# Mutating a nanobody against an arabinose-binding domain

The site on this target, an alpha-L-arabinofuranosidase B arabinose-binding domain-containing protein, mixes aromatic and aliphatic side chains with acids, amides and exposed backbone. A binder has to cover the nonpolar patches while supplying partners for the polar groups it takes out of water. All structures and binding effects described here are predicted by computation, and none is measured in a laboratory.

Target sequence: MPGLADSSGVSFRSVNYPTRYLRHYDYQLRLDANDGTSAFAGDATFYRTAGLADASWASFRSYNNPTRYLRHSNYVLRIDPISTATDQQDATFQVGH

Starting nanobody (VHH): QVQLVESGGGSVQAGGSLRLSCAASGTTDLISVYGWFRQAPGKEREGVAALNVSDGSTYYADSVKGRFTVSLDNAKNTVYLQMNSLKPEDTALYYCAAALLQAKGWSRPRRYSYWGQGTQVTVSA

Co-folded model of the target and the binder:
Amino acid sequence: MPGLADSSGVSFRSVNYPTRYLRHYDYQLRLDANDGTSAFAGDATFYRTAGLADASWASFRSYNNPTRYLRHSNYVLRIDPISTATDQQDATFQVGH
Amino acid sequence: QVQLVESGGGSVQAGGSLRLSCAASGTTDLISVYGWFRQAPGKEREGVAALNVSDGSTYYADSVKGRFTVSLDNAKNTVYLQMNSLKPEDTALYYCAAALLQAKGWSRPRRYSYWGQGTQVTVSA
């Protein structure tokens, strides 16, 4: 889905709960209802890049925190800076084709 | 959010079969991967099988390949683990897990954010 803050980015919207988007809040990801604000739109917008651990996969950089990427960290989805090889794997996702 | 409830565990003799079910509810349309994990007493939780929702790709631990099959009924939001040719070594608490984004390393439990309570499988010799 085109990004709420930038149509060249992406946002992740639930079909089951169509007002809910994946957005960062205090660096953790939540599924929150879109409140129509530009702050929410920025929190819910990511840029898809080549995967940091595997270029045939994808990574997702935060629109409004551009040094941070979506990643798994100890059972939690977060946005974080990425440095180690393990961090790169945590931040590299299979995308549907 | 997402809730997962396992069922179908039980006791069976070696060579037998069981089918585990995992019913998902909530924002299930955002799940990209389901995983089955197991933990025997005194051991680390290990990956057993996983299924990518988008393309149907499946992954298996070497110890269960050819014996276990993971499948998904999208209409019911239910993932299954068919376990055939069961061995005493398969005895464990089996967990269903899900992630919104499938990262590298399908068998890494810390890359799954949603977990069920587990269902016990006991295989006697």
């Amino acid at each position: 889905m085109p990004g709420l803050a930038d149509s060249s980015g992406v946002s992740f919207r639930s079909v089951n709960y169509p007002t809910r988007y994946l957005r960062h809040y205090d660096y953790q990801l939540r599924l929150d209802a879109n409140d129509g604000t530009s702050a929410f739109a920025g929190d819910a917008t990511f840029y898809r890049t080549a995967g940091l651990a595997d270029a045939s996969w994808a990574s997702f950089r935060s629109y409004n925190n551009p040094t941070r990427y979506l990643r798994h960290s100890n059972y939690v989805l977060r946005i974080d800076p990425i440095s180690t090889a393990t961090d790169q794997q945590d931040a590299t996702f299979q995308v549907g084709h | 959010q997402v809730q997962l409830v396992e069922s179908g565990g039980g006791s069976v003799q070696a060579g037998g079969s069981l089918r585990l079910s995992c019913a998902a509810s909530g924002t299930t349309d955002l799940i990209s991967v389901y995983g089955w994990f197991r933990q025997a007493p005194g051991k680390e939780r290990e990956g057993v099988a996983a299924l990518n929702v988008s393309d149907g790709s499946t992954y298996y631990a070497d110890s269960v390949k050819g014996r276990f099959t993971v499948s998904l009924d999208n209409a019911k939001n239910t993932v299954y683990l068919q376990m055939n040719s069961l061995k005493p070594e398969d005895t464990a608490l089996y967990y269903c897990a899900a992630a919104l984004l499938q990262a590298k390393g399908w068998s890494r439990p810390r890359r799954y954010s949603y977990w069920g309570q587990g269902t016990q499988v006991t295989v006697s010799a």

Numbering runs sequentially along each chain, without an antibody scheme. In the starting model, CDR1 lies against the target's S14–Y17 loop, CDR2 meets its Q94, and CDR3 reaches its H72, Y75 and Q89–Q94 segment. Each step mutates the reference, meaning the best design so far, and is compared with it.

## Step 1: N52->T, L101->G, R110->N

Together, N52->T, L101->G and R110->N render the binder much less potent in the prediction. In the reference, N52 in CDR2 hydrogen-bonds to the target's Q94, while in CDR3, L101 rests on the target's F93 and R110 on its N74 and Y75. Shortening both CDR3 side chains plausibly removes useful packing, but the variant has no reliable pose, and the mutations cannot be separated.

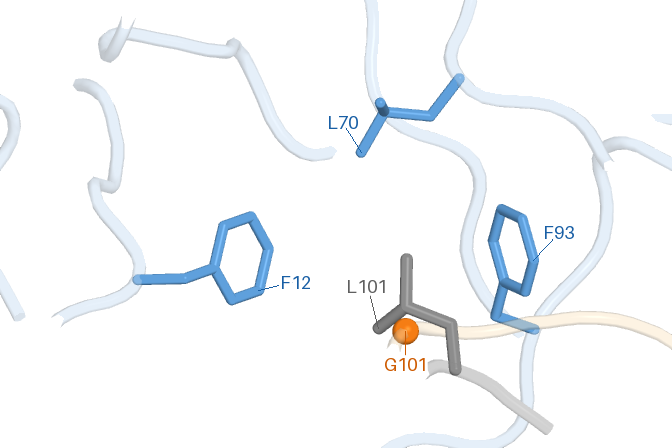
L101->G, laid onto the earlier design's pose, near the target's F12, L70 and F93, with the old side chain gray, the new one orange and target residues blue. Here and below, any dashes link polar atoms that lie close in one sampled model; the text goes by what most predictions agree on, which may be fewer bonds.

## Step 2: A103->Q, R111->S, Y112->F

Once A103->Q, R111->S and Y112->F are introduced in CDR3, the predicted interaction weakens sharply. A103 ordinarily sits against the target's F93, R111 forms a salt bridge with its D90, and Y112 only grazes its Y75. Serine cannot supply arginine's charge or reach, and glutamine may crowd F93, though no dependable pose emerges to test either idea.

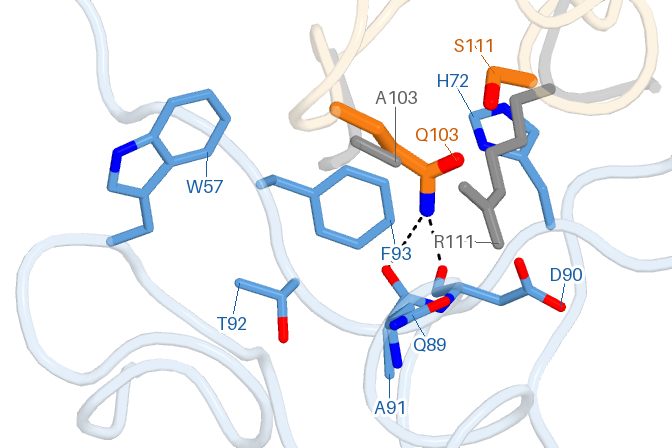
A103->Q and R111->S beside target residues including H72, D90 and F93.

## Step 3: N52->G

For N52->G, the computed binding call is essentially no change. Glycine gives up the hydrogen bond to the target's Q94, while the binder's L101 gains contact with the target's L77, and Q102 with Q94. The asparagine's bond is apparently dispensable or offset by this packing. The starting design remains the reference.

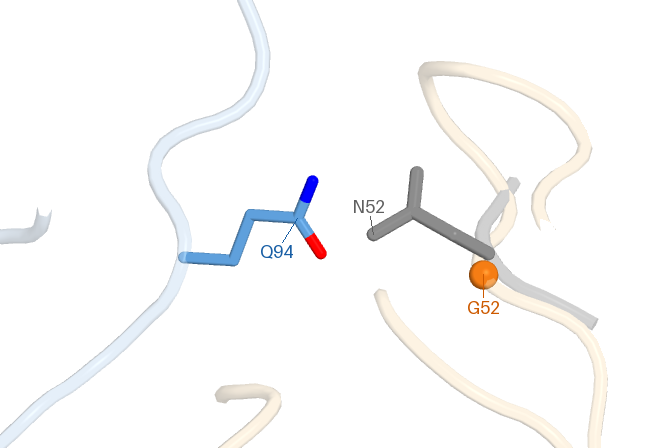
N52->G beside the target's Q94.

## Step 4: D29->L, L30->N, Y112->F

The variant with D29->L, L30->N and Y112->F is predicted to bind far worse. In CDR1, D29 normally hydrogen-bonds to the target's S14 and N16 and to the backbone of V15 and N16, while L30 leans on the target's S14 and L31. The mutations reverse this arrangement of polar and nonpolar side chains, a likely mismatch, although the model cannot place the variant with confidence.

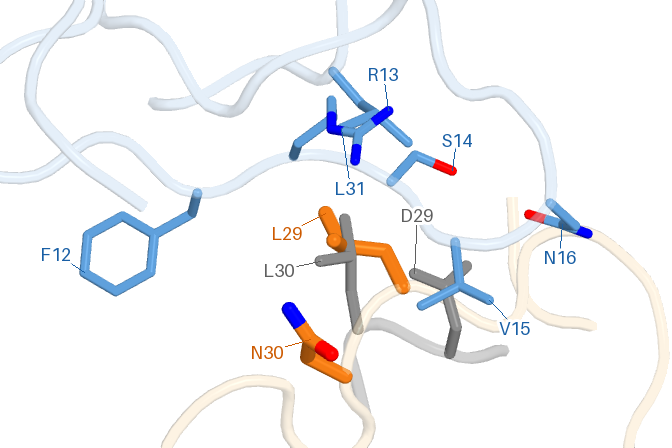
D29->L and L30->N near the target's F12–N16 stretch and L31.

## Step 5: L30->M

With L30->M, predicted binding goes up. Methionine keeps leucine's contacts with the target's S14 and L31 and extends them to F12 and R13. Its longer, unbranched chain probably follows this surface more closely while remaining nonpolar. The variant becomes the reference.

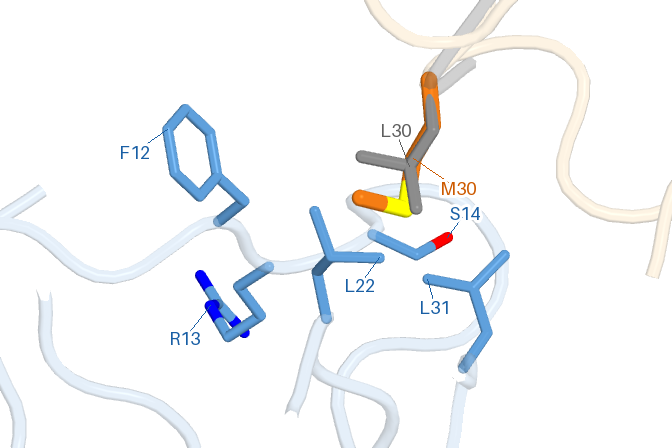
L30->M among the target's F12, R13, S14, L22 and L31.

## Step 6: T27->Y

T27->Y renders the binder neither more nor less potent, as modelled. Threonine at this CDR1 position touches the target's Y17 and L31, and tyrosine also reaches its R20. The ring fits, but the added contact brings no evident benefit, and the reference keeps T27.

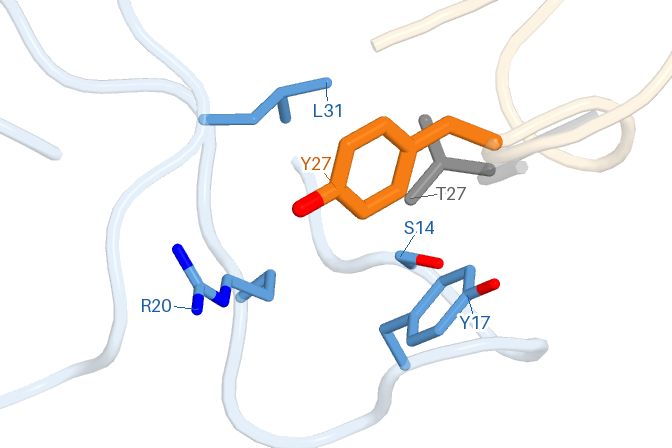
T27->Y with the target's S14, Y17, R20 and L31.

## Step 7: R111->I

Once R111->I is in place, the computed interaction weakens greatly. Isoleucine retains the backbone hydrogen bond and packing with the target's H72, but loses its Q89 and the salt bridge to D90. The binder's R108 takes over D90, while its R110 leaves the target's N74 and approaches the like-charged R71. A substitute salt bridge apparently does not compensate for the original.

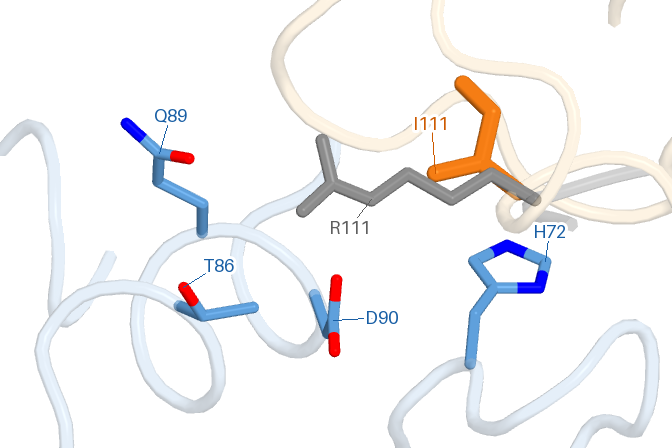
R111->I with the target's H72, T86, Q89 and D90.

## Step 8: S54->R, L101->K, R111->F

For S54->R, L101->K and R111->F, the predicted result is a large loss. S54 in CDR2 only skims the target's C-terminus. Lysine brings a charge to where L101 meets the target's F93, and phenylalanine removes the charge facing its D90. Either could be costly, but without a trustworthy pose the explanation stays tentative.

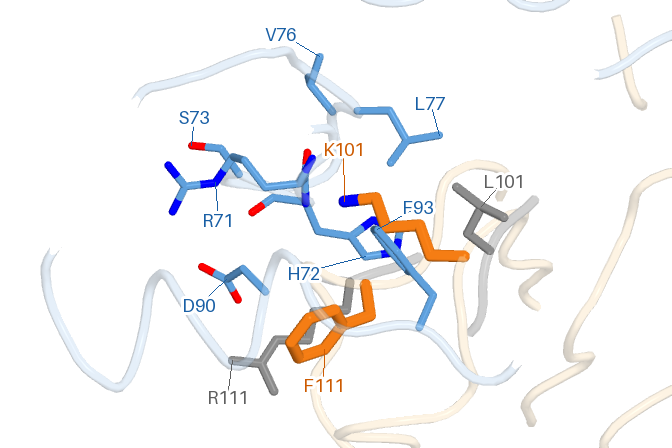
L101->K and R111->F, laid onto the earlier design's pose, near target residues including H72, L77, D90 and F93.

## Step 9: T27->Y, N52->S, K104->L

The variant with T27->Y, N52->S and K104->L is expected to bind better. Y27 lies across the target's S14, Y17, R20 and L31, and S52 preserves the hydrogen bond to its Q94. In CDR3, L104 trades lysine's salt bridge with the target's D54 for contact with A53, keeping the packing on W57, Q89 and T92 and the backbone bond to T92. The binder's L101 and Q102 gain the same contacts as in step 3.

Leucine may suit the surface beside W57, and tyrosine alone was neutral, but the gain cannot be assigned to any one mutation. All three enter the reference, joining M30.

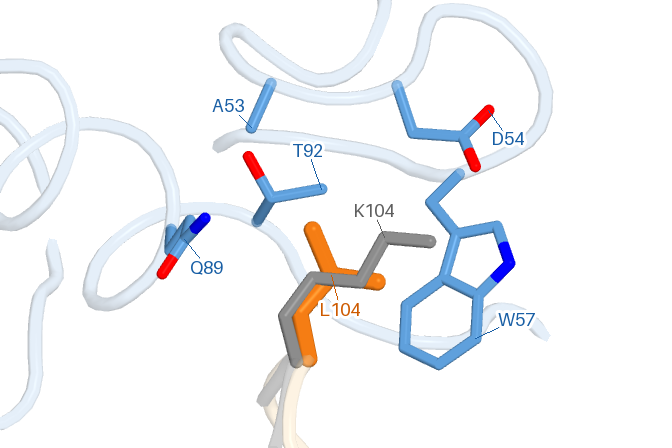
K104->L among the target's A53, D54, W57, Q89 and T92.

## Step 10: D29->A, A103->E, R111->Y

With D29->A, A103->E and R111->Y, predicted binding goes down steeply. Alanine cannot reproduce D29's side-chain hydrogen bonds to the target's S14–N16 loop, glutamate puts a charge where A103 meets its F93, and tyrosine cannot form a salt bridge with its D90. The variant's placement is uncertain, leaving each mutation's share unknown.

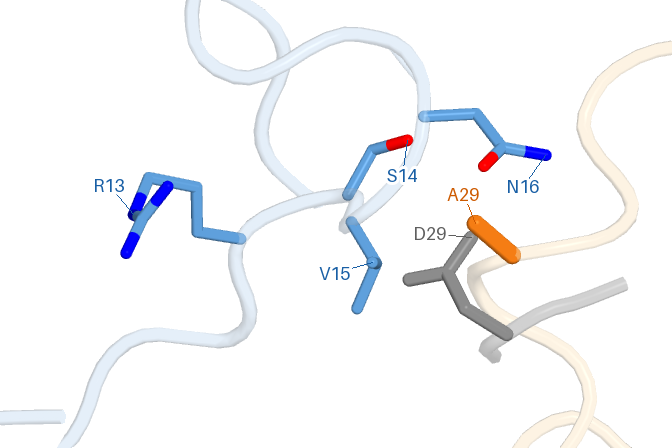
D29->A beside the target's R13, S14, V15 and N16.

## Step 11: D29->W, M30->N, S113->L

D29->W, M30->N and S113->L together leave the binder far less potent in the model, with no credible pose. Tryptophan is bulky for the polar loop that D29 engages, and asparagine is a shorter, polar substitute for M30's packing. Leucine lacks the hydroxyl with which S113, in CDR3, bonds to the backbone of the target's Y75. Any of these could contribute.

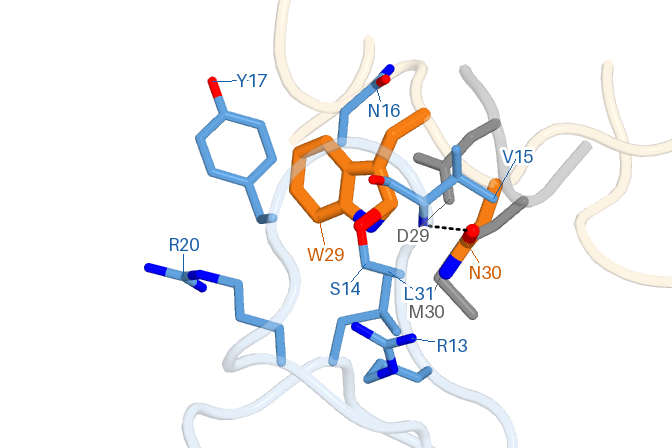
D29->W and M30->N near the target's R13–Y17 stretch, R20 and L31.

## Step 12: S52->Q

Once S52->Q is introduced, the modelled interaction becomes much weaker. Glutamine still hydrogen-bonds to the target's Q94 and now packs against it, but the binder's D55 loses its own bond to Q94 and Q102 loses its packing there. The longer side chain seems to displace its neighbors from a shared partner.

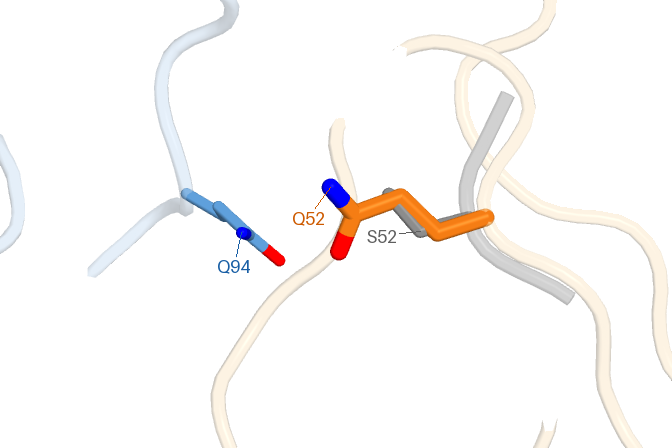
S52->Q beside the target's Q94.

## Step 13: R111->I

For R111->I on the current reference, the binding prediction is a loss, though a smaller one than in step 7. Isoleucine again holds the target's H72 but not its Q89 or D90, and the binder's R108 again moves to D90. In CDR1, T28 and D29 each lose a hydrogen bond to the target's N16, suggesting that the disturbance spreads beyond CDR3.

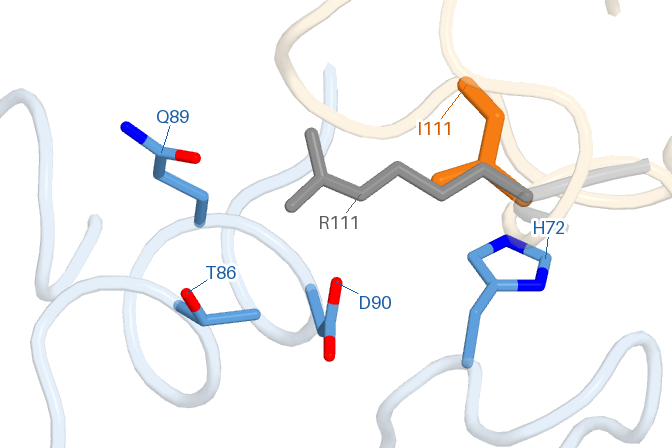
R111->I alongside the target's H72, T86, Q89 and D90.

## Step 14: S52->E

The S52->E variant is predicted to bind much worse. Glutamate replaces serine's hydrogen bond to the target's Q94 with a glancing contact. The binder's D55 also loses Q94, and its L101 leaves the target's L77. Repulsion from D55 may contribute, but since neutral glutamine also fares badly and glycine is tolerated, length is the likelier common cause.

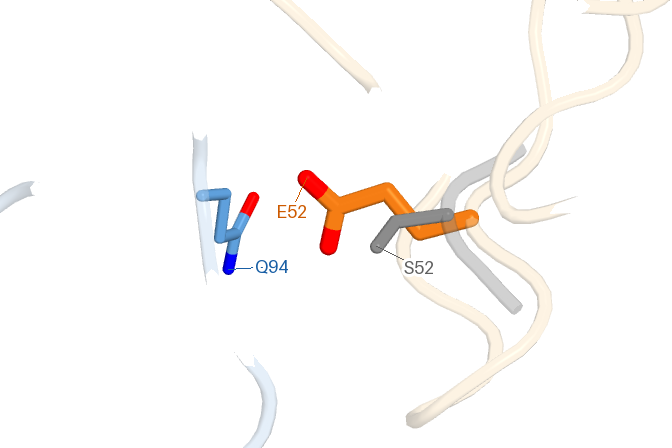
S52->E beside the target's Q94.

## Step 15: R111->N

With R111->N, computed binding drops markedly. Asparagine keeps only the backbone hydrogen bond to the target's H72. The binder's R110 pairs with the target's D90 instead, and L101 loses its own backbone bond to H72. Polarity without arginine's length and charge appears insufficient here.

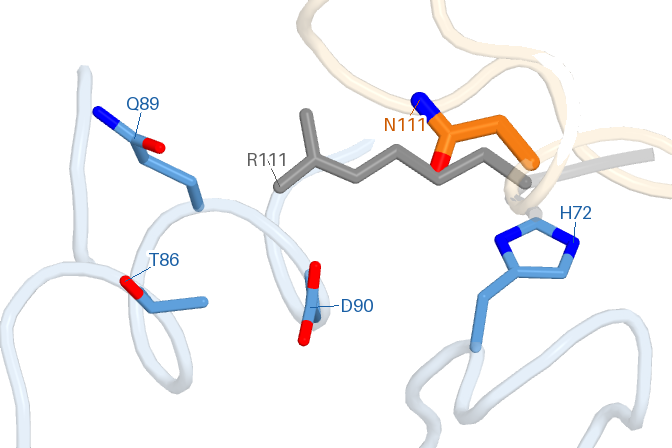
R111->N with the target's H72, T86, Q89 and D90.

## Step 16: Y27->F, P109->L, S113->A

Y27->F, P109->L and S113->A render the binder much less potent by prediction. F27 keeps the target's Y17, R20 and L31 but loses S14, while L109, like proline, only brushes its Y75. A113 cannot form serine's hydrogen bond to the Y75 backbone, and D29 loses a bond to the target's N16. The missing hydroxyls may matter, as may freeing the CDR3 backbone from proline, but none of these is tested alone.

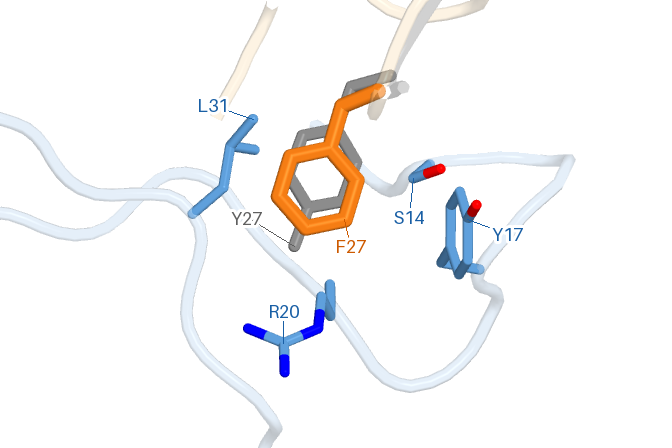
Y27->F with the target's S14, Y17, R20 and L31.

## Step 17: R111->Y

Once R111->Y is introduced by itself, the predicted interaction weakens. Tyrosine packs against the target's H72 and D90 and hydrogen-bonds to D90, but the salt bridge, the Q89 contact and the backbone bond to H72 disappear. Reaching the acid with a neutral group seems only a partial substitute for arginine.

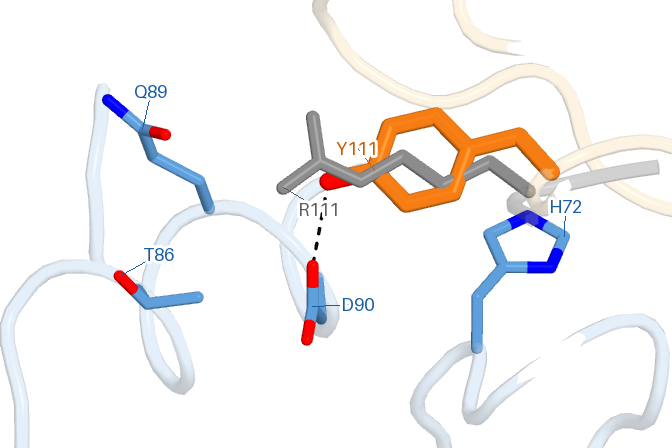
R111->Y with the target's H72, T86, Q89 and D90.

## Step 18: T28->H, S54->R, R111->L

For T28->H, S54->R and R111->L, the computed call is a loss. H28 keeps threonine's hydrogen bond to the target's N16, and R54 adds contact with its G96. L111 behaves like isoleucine, retaining the target's H72 and ceding D90 to the binder's R108. The single mutations at 111 make leucine the likeliest cause, although it is not isolated.

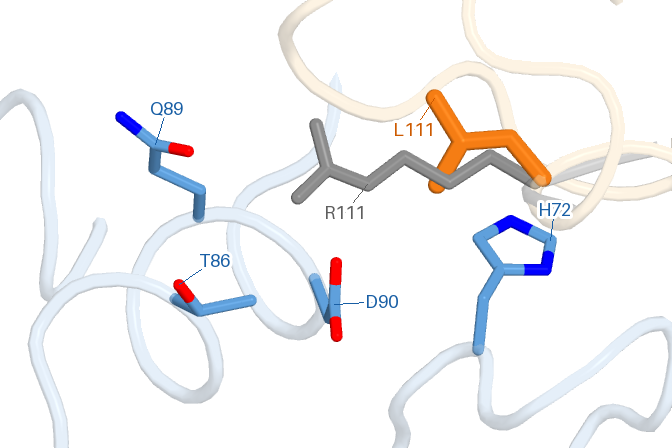
R111->L with the target's H72, T86, Q89 and D90.

## Step 19: Q102->F

The Q102->F variant is predicted to bind better. Phenylalanine at this CDR3 position keeps both glutamine's backbone hydrogen bond and its packing with the target's Q94. The binder's S54 gains a hydrogen bond to Q94, while D29 loses one to the backbone of the target's N16. The ring may cover Q94 more effectively, but the contacts do not clearly explain the gain. The mutation is carried forward.

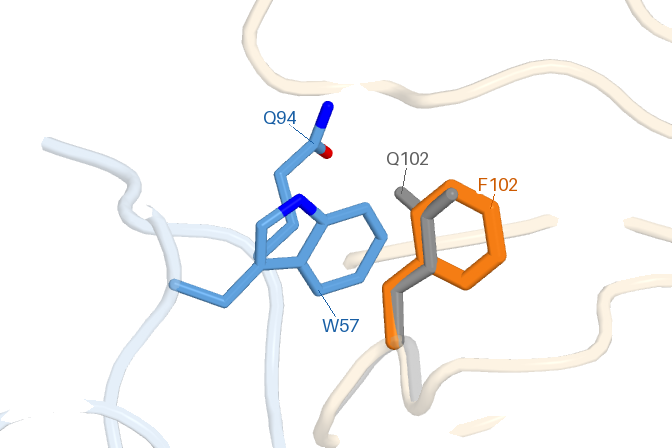
Q102->F with the target's W57 and Q94.

## The resulting design

The best design carries T27->Y, L30->M, N52->S, Q102->F and K104->L. It is predicted to bind far better than the starting nanobody, and its interface is modelled with confidence.

Final sequence: QVQLVESGGGSVQAGGSLRLSCAASGYTDMISVYGWFRQAPGKEREGVAALSVSDGSTYYADSVKGRFTVSLDNAKNTVYLQMNSLKPEDTALYYCAAALLFALGWSRPRRYSYWGQGTQVTVSA

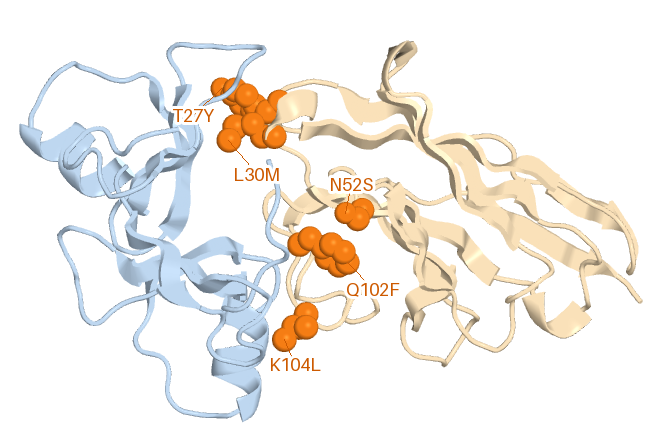
The final complex, with the target pale blue, the binder pale orange and the side chains that differ from the start as orange spheres.

## What the target asks of a binder

The predictions most consistently favor arginine at binder position 111, where it spans the target's H72 and Q89 and pairs with D90. Isoleucine, asparagine and tyrosine each weaken predicted binding, even when another arginine takes over the acid.

Around the target's Q94, they favor a short side chain at binder position 52, leaving room for D55, and phenylalanine at 102. Glutamine and glutamate at 52 are best avoided. In CDR1, methionine at 30 is preferred to leucine against the target's F12, R13, S14 and L31.

Other preferences rest on combined mutations and are less certain. The binder's Y27 and L104 belong to an improved design, with leucine facing the target's W57. The models support keeping D29 for hydrogen bonds to the target's S14–N16 loop, nonpolar L101 and A103 against its F93, and R110 and S113 along its Y75. Every variant that strips the carboxylate from 29 or puts a polar side chain at 30, 101 or 103 is predicted to bind far worse.